Substitutions in a nanobody against a Streptomyces phosphopantetheine-binding protein

The starting design was a 124-residue nanobody (VHH) that sat with its CDR1 and CDR3 loops against a largely helical face of a phosphopantetheine-binding protein from Streptomyces. All structures and binding effects were computed with a model, and none was measured.

Target sequence: MPLNSARFELTQVRADILSLLGEHIPVQEGVPDDEDLSARGLTSMAIVALIYSIEDHFEVEIPESQMQLRNFLTVKGITEIVLANQR

Starting design: QVQLVESGGGLVQPGGSLRLSCAASGFTFSRWDLGWFRQDPGKEREFVAALFGIDGSTAYADSVKGRFTISRDNAKNTLYLQMNNPKPEDTAVYYCARGRPFKDVGVPSNYKYWGQGTQVTVSS

A model of the two together, with the target as the first chain:
Amino acid sequence: MPLNSARFELTQVRADILSLLGEHIPVQEGVPDDEDLSARGLTSMAIVALIYSIEDHFEVEIPESQMQLRNFLTVKGITEIVLANQR
Amino acid sequence: QVQLVESGGGLVQPGGSLRLSCAASGFTFSRWDLGWFRQDPGKEREFVAALFGIDGSTAYADSVKGRFTISRDNAKNTLYLQMNNPKPEDTAVYYCARGRPFKDVGVPSNYKYWGQGTQVTVSS
């Protein structure tokens, strides 16, 4: 198997996450993975909506223990949650 | 796997009543928006009714208000459509669907998961 198989999955998951985030905040200039998305206007109501769109898009069920709002404040955090639940 | 299975369709006389059921599995039933749609052959699916997962509130198409009631039983993971006083124009295949909260419940493209449908025929 190619050494970059996990990177291609990560890259596509991240790209899809940015597309979903774009429904709520500006993403056109790029978003650093560790940037606090609340600084771009991501509200707690938007995070709730985003969780549903993530579950629907990626066909995952995020455990309630991972649904804490602070876990969705960065692209890195969101990506890690999606990758951990894609089974 | 998300699954939705309709039942309870059949022939009904105008002015009678019929109850449709939609058995759901593979997801946390109470978290999602749920809808009933209907479709005549050769036409697009038409919104009938929705039940909002967040607060349990309901919405209806104008054509069925006062006659149809959407409800659910969370213990049985079952969505219902009570069809009172049906009319011949209510004849259609009826579908239940799971929709994403915070999207327009009247738009079929906001629903990813659909049942197979159940035929309702109202005699003319």

Numbering runs sequentially along each chain and follows no antibody scheme. In CDR1, binder R31 and W32 lay against target Y52 and E55, and binder T28 hydrogen-bonded to target E61. In CDR3, binder P101 and F102 also met target Y52, while binder R98, R100, K103 and K112 formed salt bridges among the target's acidic E23, D56 and E59. Each mutant was built on the best design so far, called the template.

The first mutant combined P101D and F102I. Binder P101 had rested on target Y52, and binder F102 on target V48, A49 and Y52. For the binder carrying both, the predicted association was strongly disfavored relative to the template. No reliable bound arrangement emerged. A carboxylate may have been a poor match for this largely nonpolar patch, but the two effects could not be separated.

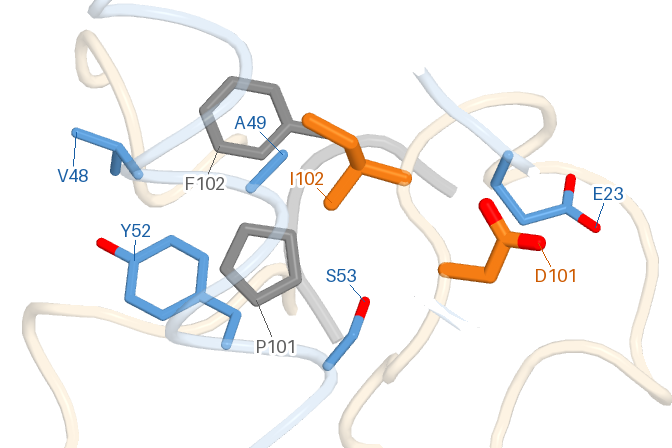
Binder P101D and F102I near target V48, A49 and Y52, with old side chains in gray, new ones in orange and target residues in blue. In every panel, a dashed line is a polar contact in that particular model; the text follows the consensus of the predictions, so the two can differ.

F52R replaced a phenylalanine in the binder's CDR2 that had no consistent contact with the target. Carrying it, the binder was predicted to bind better than the template. The arginine made no lasting contact either, and binder K103 lost its salt bridge to target E23, so the contacts did not explain the gain. F52R was carried forward in the template.

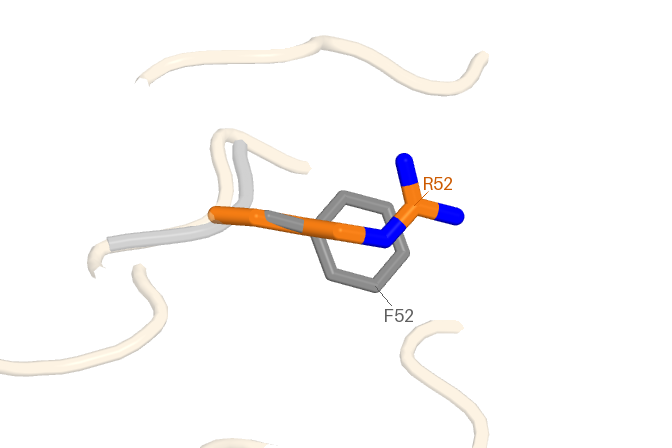
Binder F52R, with no target residue close enough to be drawn.

K112F changed a CDR3 lysine that lay against target D56 and E59, hydrogen-bonding to the backbone of the former and forming a salt bridge with the latter. This variant was modelled as a weaker binder than the template. The phenylalanine kept only the packing against target D56, although binder Y113 picked up a bond to that residue's backbone. Removing a positive charge beside acidic side chains was the likely cost.

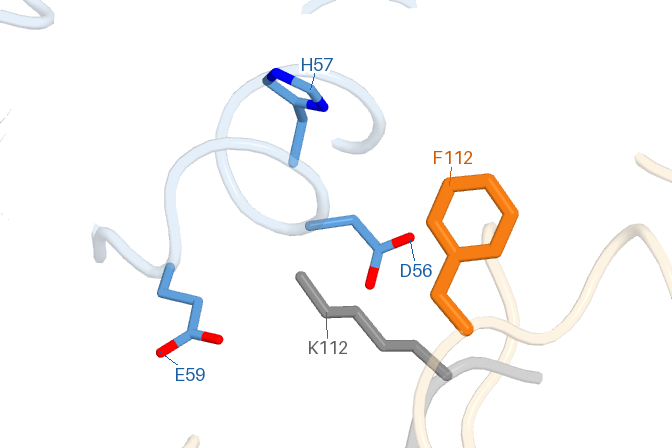
Binder K112F beside target D56, H57 and E59.

W32Y and F102L altered two aromatic residues of the binder: W32 had touched target Y52, E55 and D56, and F102 had covered the patch around target V48. Together they were expected to weaken binding greatly. The model could not place the mutant with confidence. Both replacements were smaller and may have left gaps around target Y52, though neither could be blamed alone.

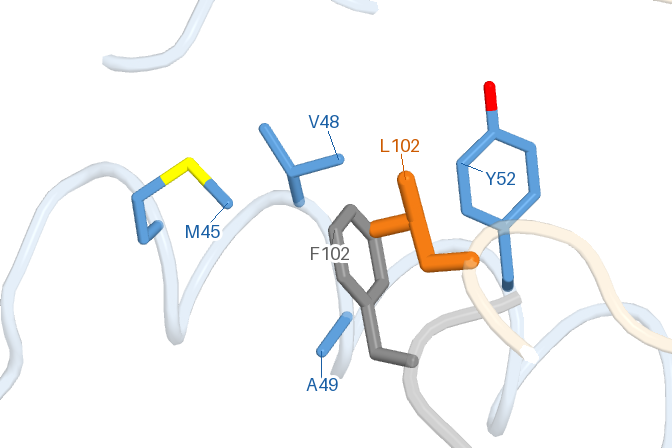
Binder F102L with target M45, V48, A49 and Y52.

R31V and R100S removed two binder arginines. In this template, R31 had a salt bridge to target E55, a backbone hydrogen bond with target Y52, and packing against target Y52 and M67, while binder R100 leaned on target S53. The computed association was heavily disfavored relative to the template, and no dependable pose was found. Short, neutral side chains probably could not replace the reach and charge of one or both arginines.

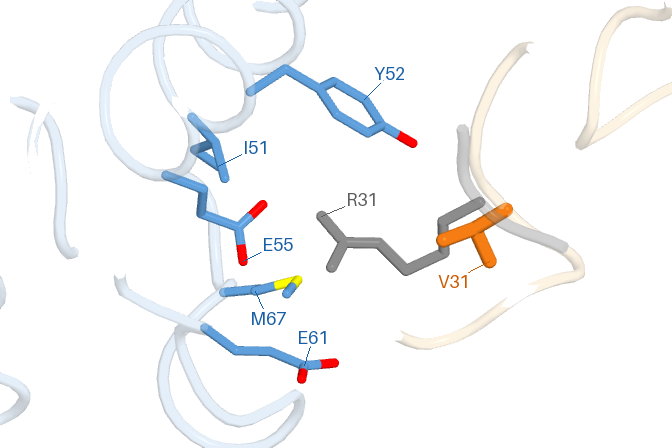
Binder R31V, overlaid on the template's pose, with target Y52, E55 and M67.

P101F put an aromatic ring in place of the CDR3 proline that rested on target Y52. With it, the binder was predicted to bind far worse than the template. Its position on the target was uncertain. Proline restricts the backbone, so its loss may have changed the shape of the loop.

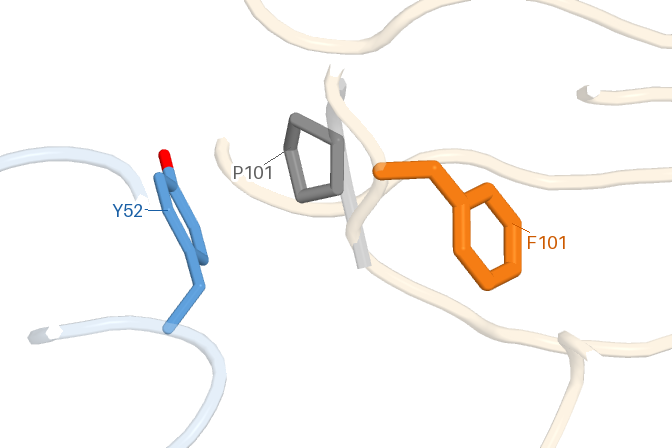
Binder P101F, superimposed on the template's pose, next to target Y52.

P101L exchanged the same proline, the neighbor of target Y52, for an aliphatic side chain. As a variant of the template, it was a much weaker binder in the model. Again no clear pose emerged, which suggested that hydrophobicity could not stand in for proline's compact, rigid ring.

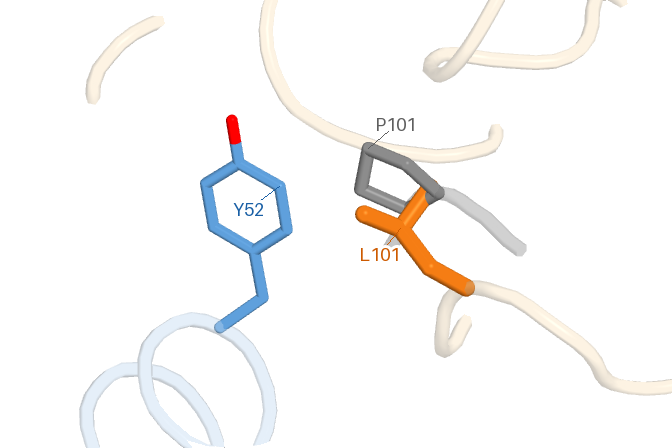
Binder P101L next to target Y52.

K112R kept the charge of the binder lysine that engaged target D56 and E59. It was expected to leave binding about as it was, and the template stayed unchanged. The arginine retained the packing and backbone bond to target D56 but not the salt bridge to target E59. Binder Y113 gained contacts with both, and binder R100 a hydrogen bond to target S53. Taken with K112F, this suggested that a positive charge here mattered more than that particular salt bridge.

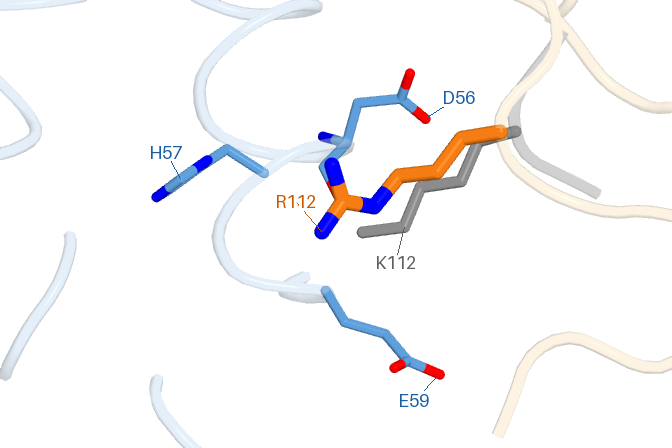
Binder K112R beside target D56, H57 and E59.

R31V was next paired with K103E. Binder R31 had held target Y52, E55 and M67, whereas binder K103 only grazed target E23. For this mutant, association was predicted to be much less favorable than for the template. The complex could not be modelled reliably. The shared loss of R31 made it a suspect in both double mutants, although placing a glutamate near target E23 may also have hurt.

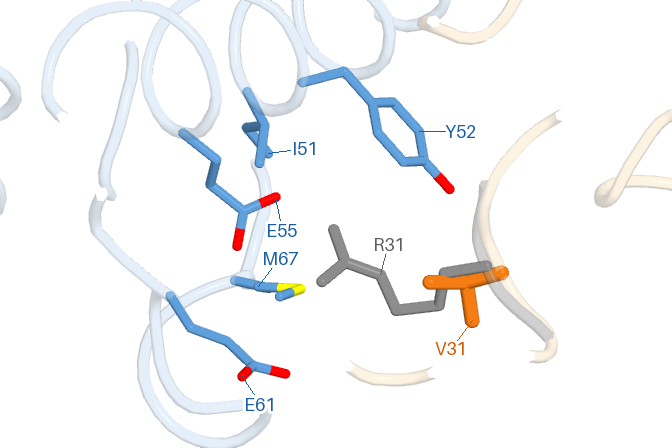
Binder R31V, laid onto the template's pose, with target Y52, E55 and E61.

Y113K replaced a tyrosine at the end of CDR3 that only brushed target D56 and E59. Carrying it, the binder bound better than the template in the prediction. The lysine packed against target E59 and formed a salt bridge with it, while binder K112 gave up its own salt bridge and backbone bond. Binder R100 gained packing on target Y52 and a hydrogen bond to target S53. An added positive charge probably suited this acidic edge, and Y113K joined F52R in the template.

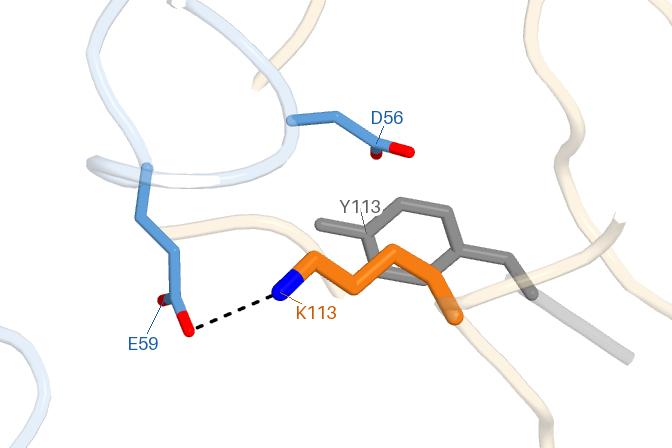
Binder Y113K with target D56 and E59.

I54L and R100Q came together. Binder I54, in CDR2, had no persistent target contact, while binder R100 lay against target Y52, S53 and D56, with a hydrogen bond to the serine and a salt bridge to the aspartate. The variant was computed to be a stronger binder than the template. Binder Q100 packed against target Y52 and D56 and hydrogen-bonded to target S53 and D56. Binder L54 scarcely reached target Y52, and binder F102 lost its packing on target V48. An amide can both donate and accept hydrogen bonds, which may have suited this spot, but neither substitution was tested alone. Both entered the template.

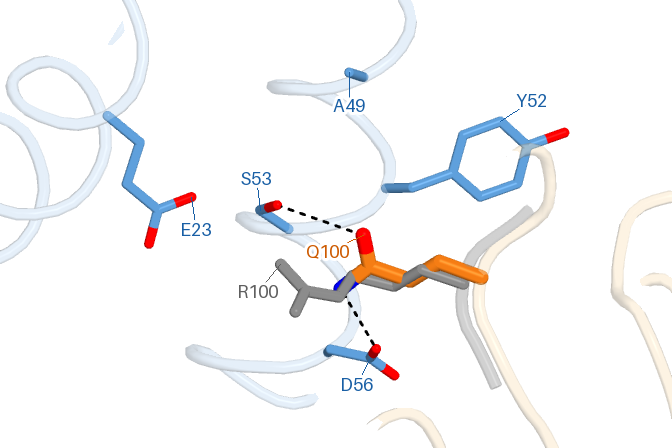
Binder R100Q with target Y52, S53 and D56.

W32F shrank the CDR1 tryptophan that spanned target Y52, E55 and D56. It was expected to weaken binding sharply, and the model settled on no convincing pose. As the earlier mutant containing W32Y had hinted, a single ring was probably too small to replace the broad indole.

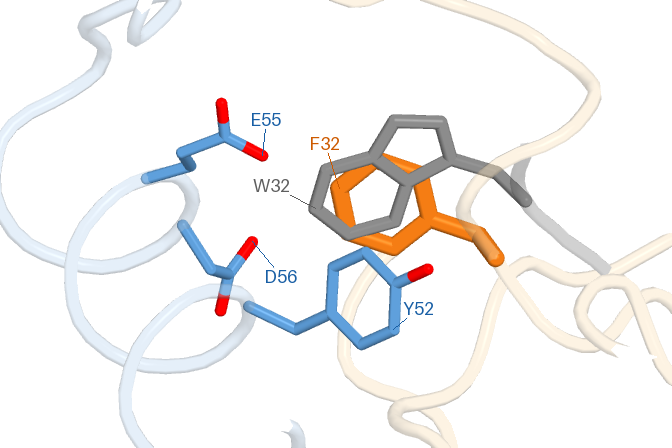
Binder W32F with target Y52, E55 and D56.

R31L removed the binder arginine that lay along target Y52 and paired with target E55. For the binder carrying it, the modelled association was strongly disfavored relative to the template. No trustworthy contacts could be assigned. This mutant isolated position 31, where a nonpolar chain apparently could not make up for the lost salt bridge.

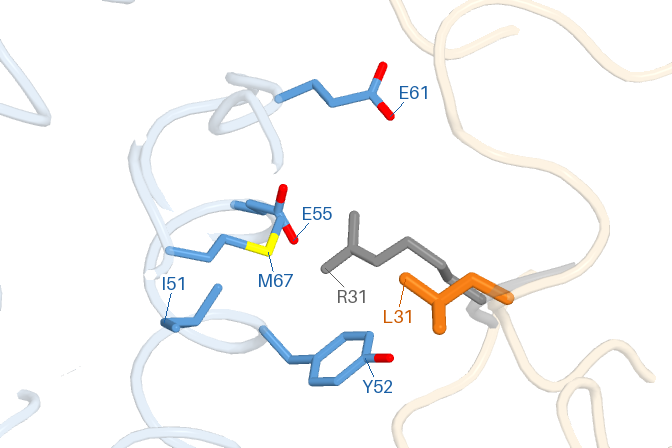
Binder R31L, overlaid on the template's pose, with target I51, Y52 and E55.

Q100T shortened the CDR3 glutamine that packed on target Y52 and D56 and hydrogen-bonded to target S53 and D56. With threonine, the binder was predicted to bind worse than the template. The packing survived, but the hydrogen bonds did not. Elsewhere, binder F102 gained contact with target Y52, and binder T28 lost a backbone hydrogen bond with target E61. Threonine was probably too short to reach glutamine's polar partners.

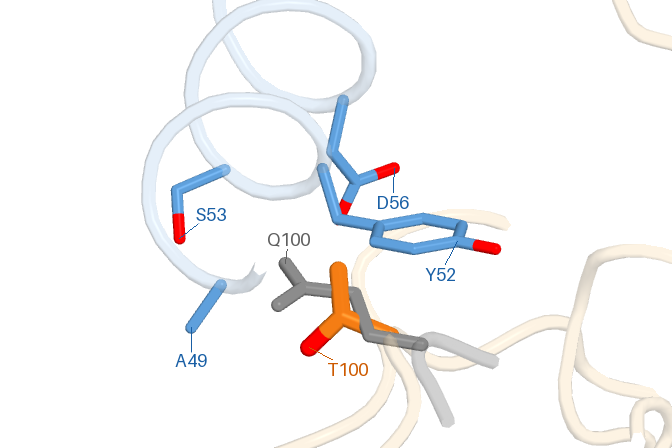
Binder Q100T with target A49, Y52, S53 and D56.

R31F placed an aromatic ring where the binder arginine had met target Y52 and E55. This variant was a far weaker predicted binder than the template. It could not be positioned with any certainty. Like leucine, phenylalanine offered no charge to pair with target E55, which likely outweighed any aromatic packing.

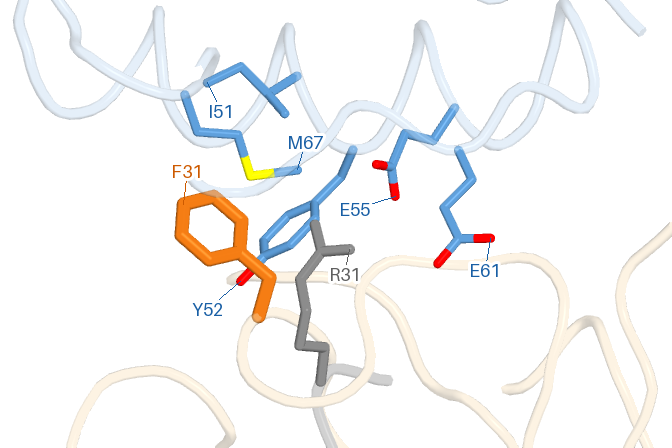
Binder R31F with target Y52, E55 and M67.

P101F was tried again on the updated template, where the proline still rested on target Y52. It was expected to weaken binding severely. This time a pose was obtained, with the new ring against target M45, V48, A49 and Y52, and binder F102 also reaching target M45. However, binder Q100 lost its packing on target Y52 and its hydrogen bond to target S53. The added nonpolar contact seemingly did not repay the disturbance to the loop.

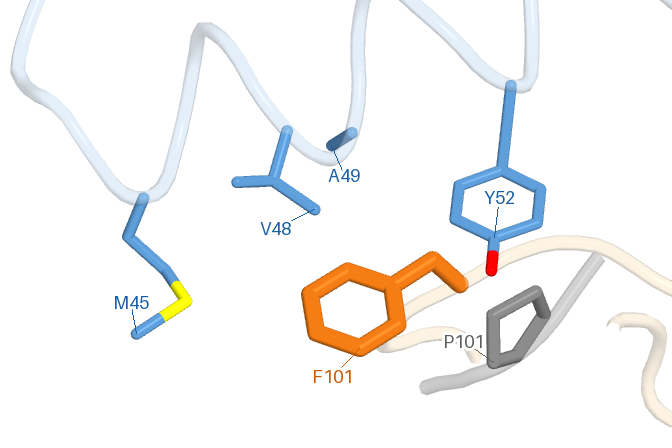
Binder P101F with target M45, V48, A49 and Y52.

R31Y and K112H changed the binder arginine at target Y52 and E55 and the binder lysine that by now only packed on target D56. The pair's predicted association was far less favorable than the template's. The binding geometry was left unresolved. Losing R31 could have been enough, judging from the single substitutions, so the effect of the mostly neutral histidine remained unknown.

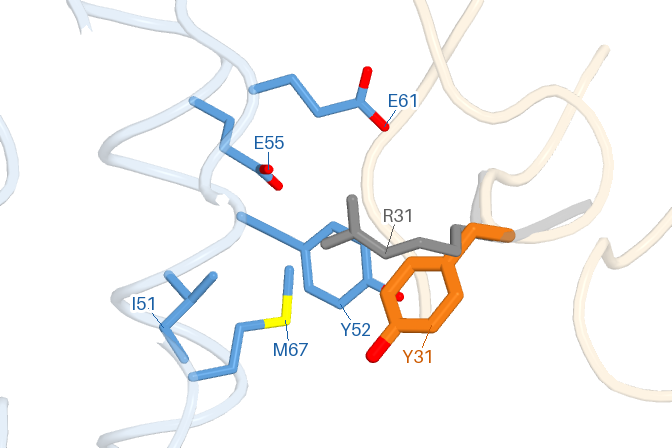
Binder R31Y, superimposed on the template's pose, with target Y52, E55 and E61.

F102E was combined with K113S. Binder F102 only skimmed target V48, while binder K113 packed and formed a salt bridge with target E59 and bonded to the backbone of target D56. Carrying both, the binder was computed to bind worse than the template. Binder E102 found no stable contact, binder S113 hardly reached target D56, and binder Q100 lost its hydrogen bond to target S53. The lost salt bridge was a plausible cause, though extra negative charge near an acidic surface may have contributed.

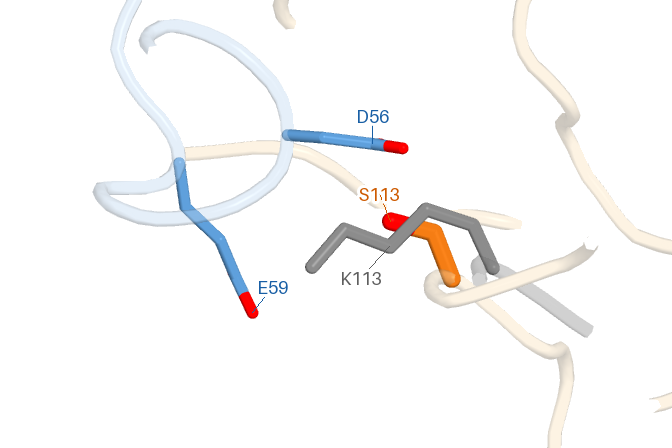
Binder K113S with target D56 and E59.

The best design overall carried F52R, I54L, R100Q and Y113K. It was predicted to bind far better than the starting design, and its interface was modelled with moderate confidence.

Final design: QVQLVESGGGLVQPGGSLRLSCAASGFTFSRWDLGWFRQDPGKEREFVAALRGLDGSTAYADSVKGRFTISRDNAKNTLYLQMNNPKPEDTAVYYCARGQPFKDVGVPSNYKKWGQGTQVTVSS

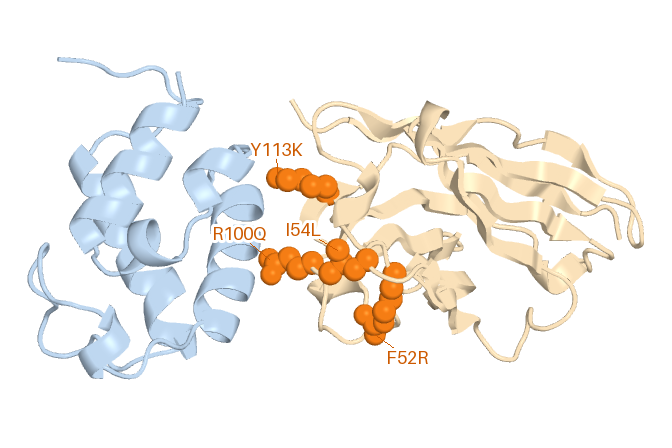
The whole final complex, with the target in pale blue, the binder in pale orange and the side chains changed by F52R, I54L, R100Q and Y113K as orange spheres.

Overall, the predictions favored a binder that enclosed target Y52 and met the acidic residues beside it with positive or hydrogen-bonding groups. Binder R31, W32 and P101 formed the core, apparently by supplying a long cation for target E55, a broad aromatic surface and a compact, rigid loop residue. At binder position 100, glutamine, which reached target S53 and D56, was favored over threonine. Positive side chains were favored near target D56 and E59: lysine or arginine at binder position 112 and lysine at 113. Binder T28 and R98 contacted target E61 and D56, respectively, but were never varied, and the benefit of binder R52 had no evident contact behind it.

The predictions argued against replacing binder R31 with a neutral residue, shrinking binder W32, exchanging binder P101 for a larger hydrophobic residue, or stripping positive charge from the end of CDR3. Mutants that added an acidic residue to CDR3 were also disfavored, although each carried a second substitution.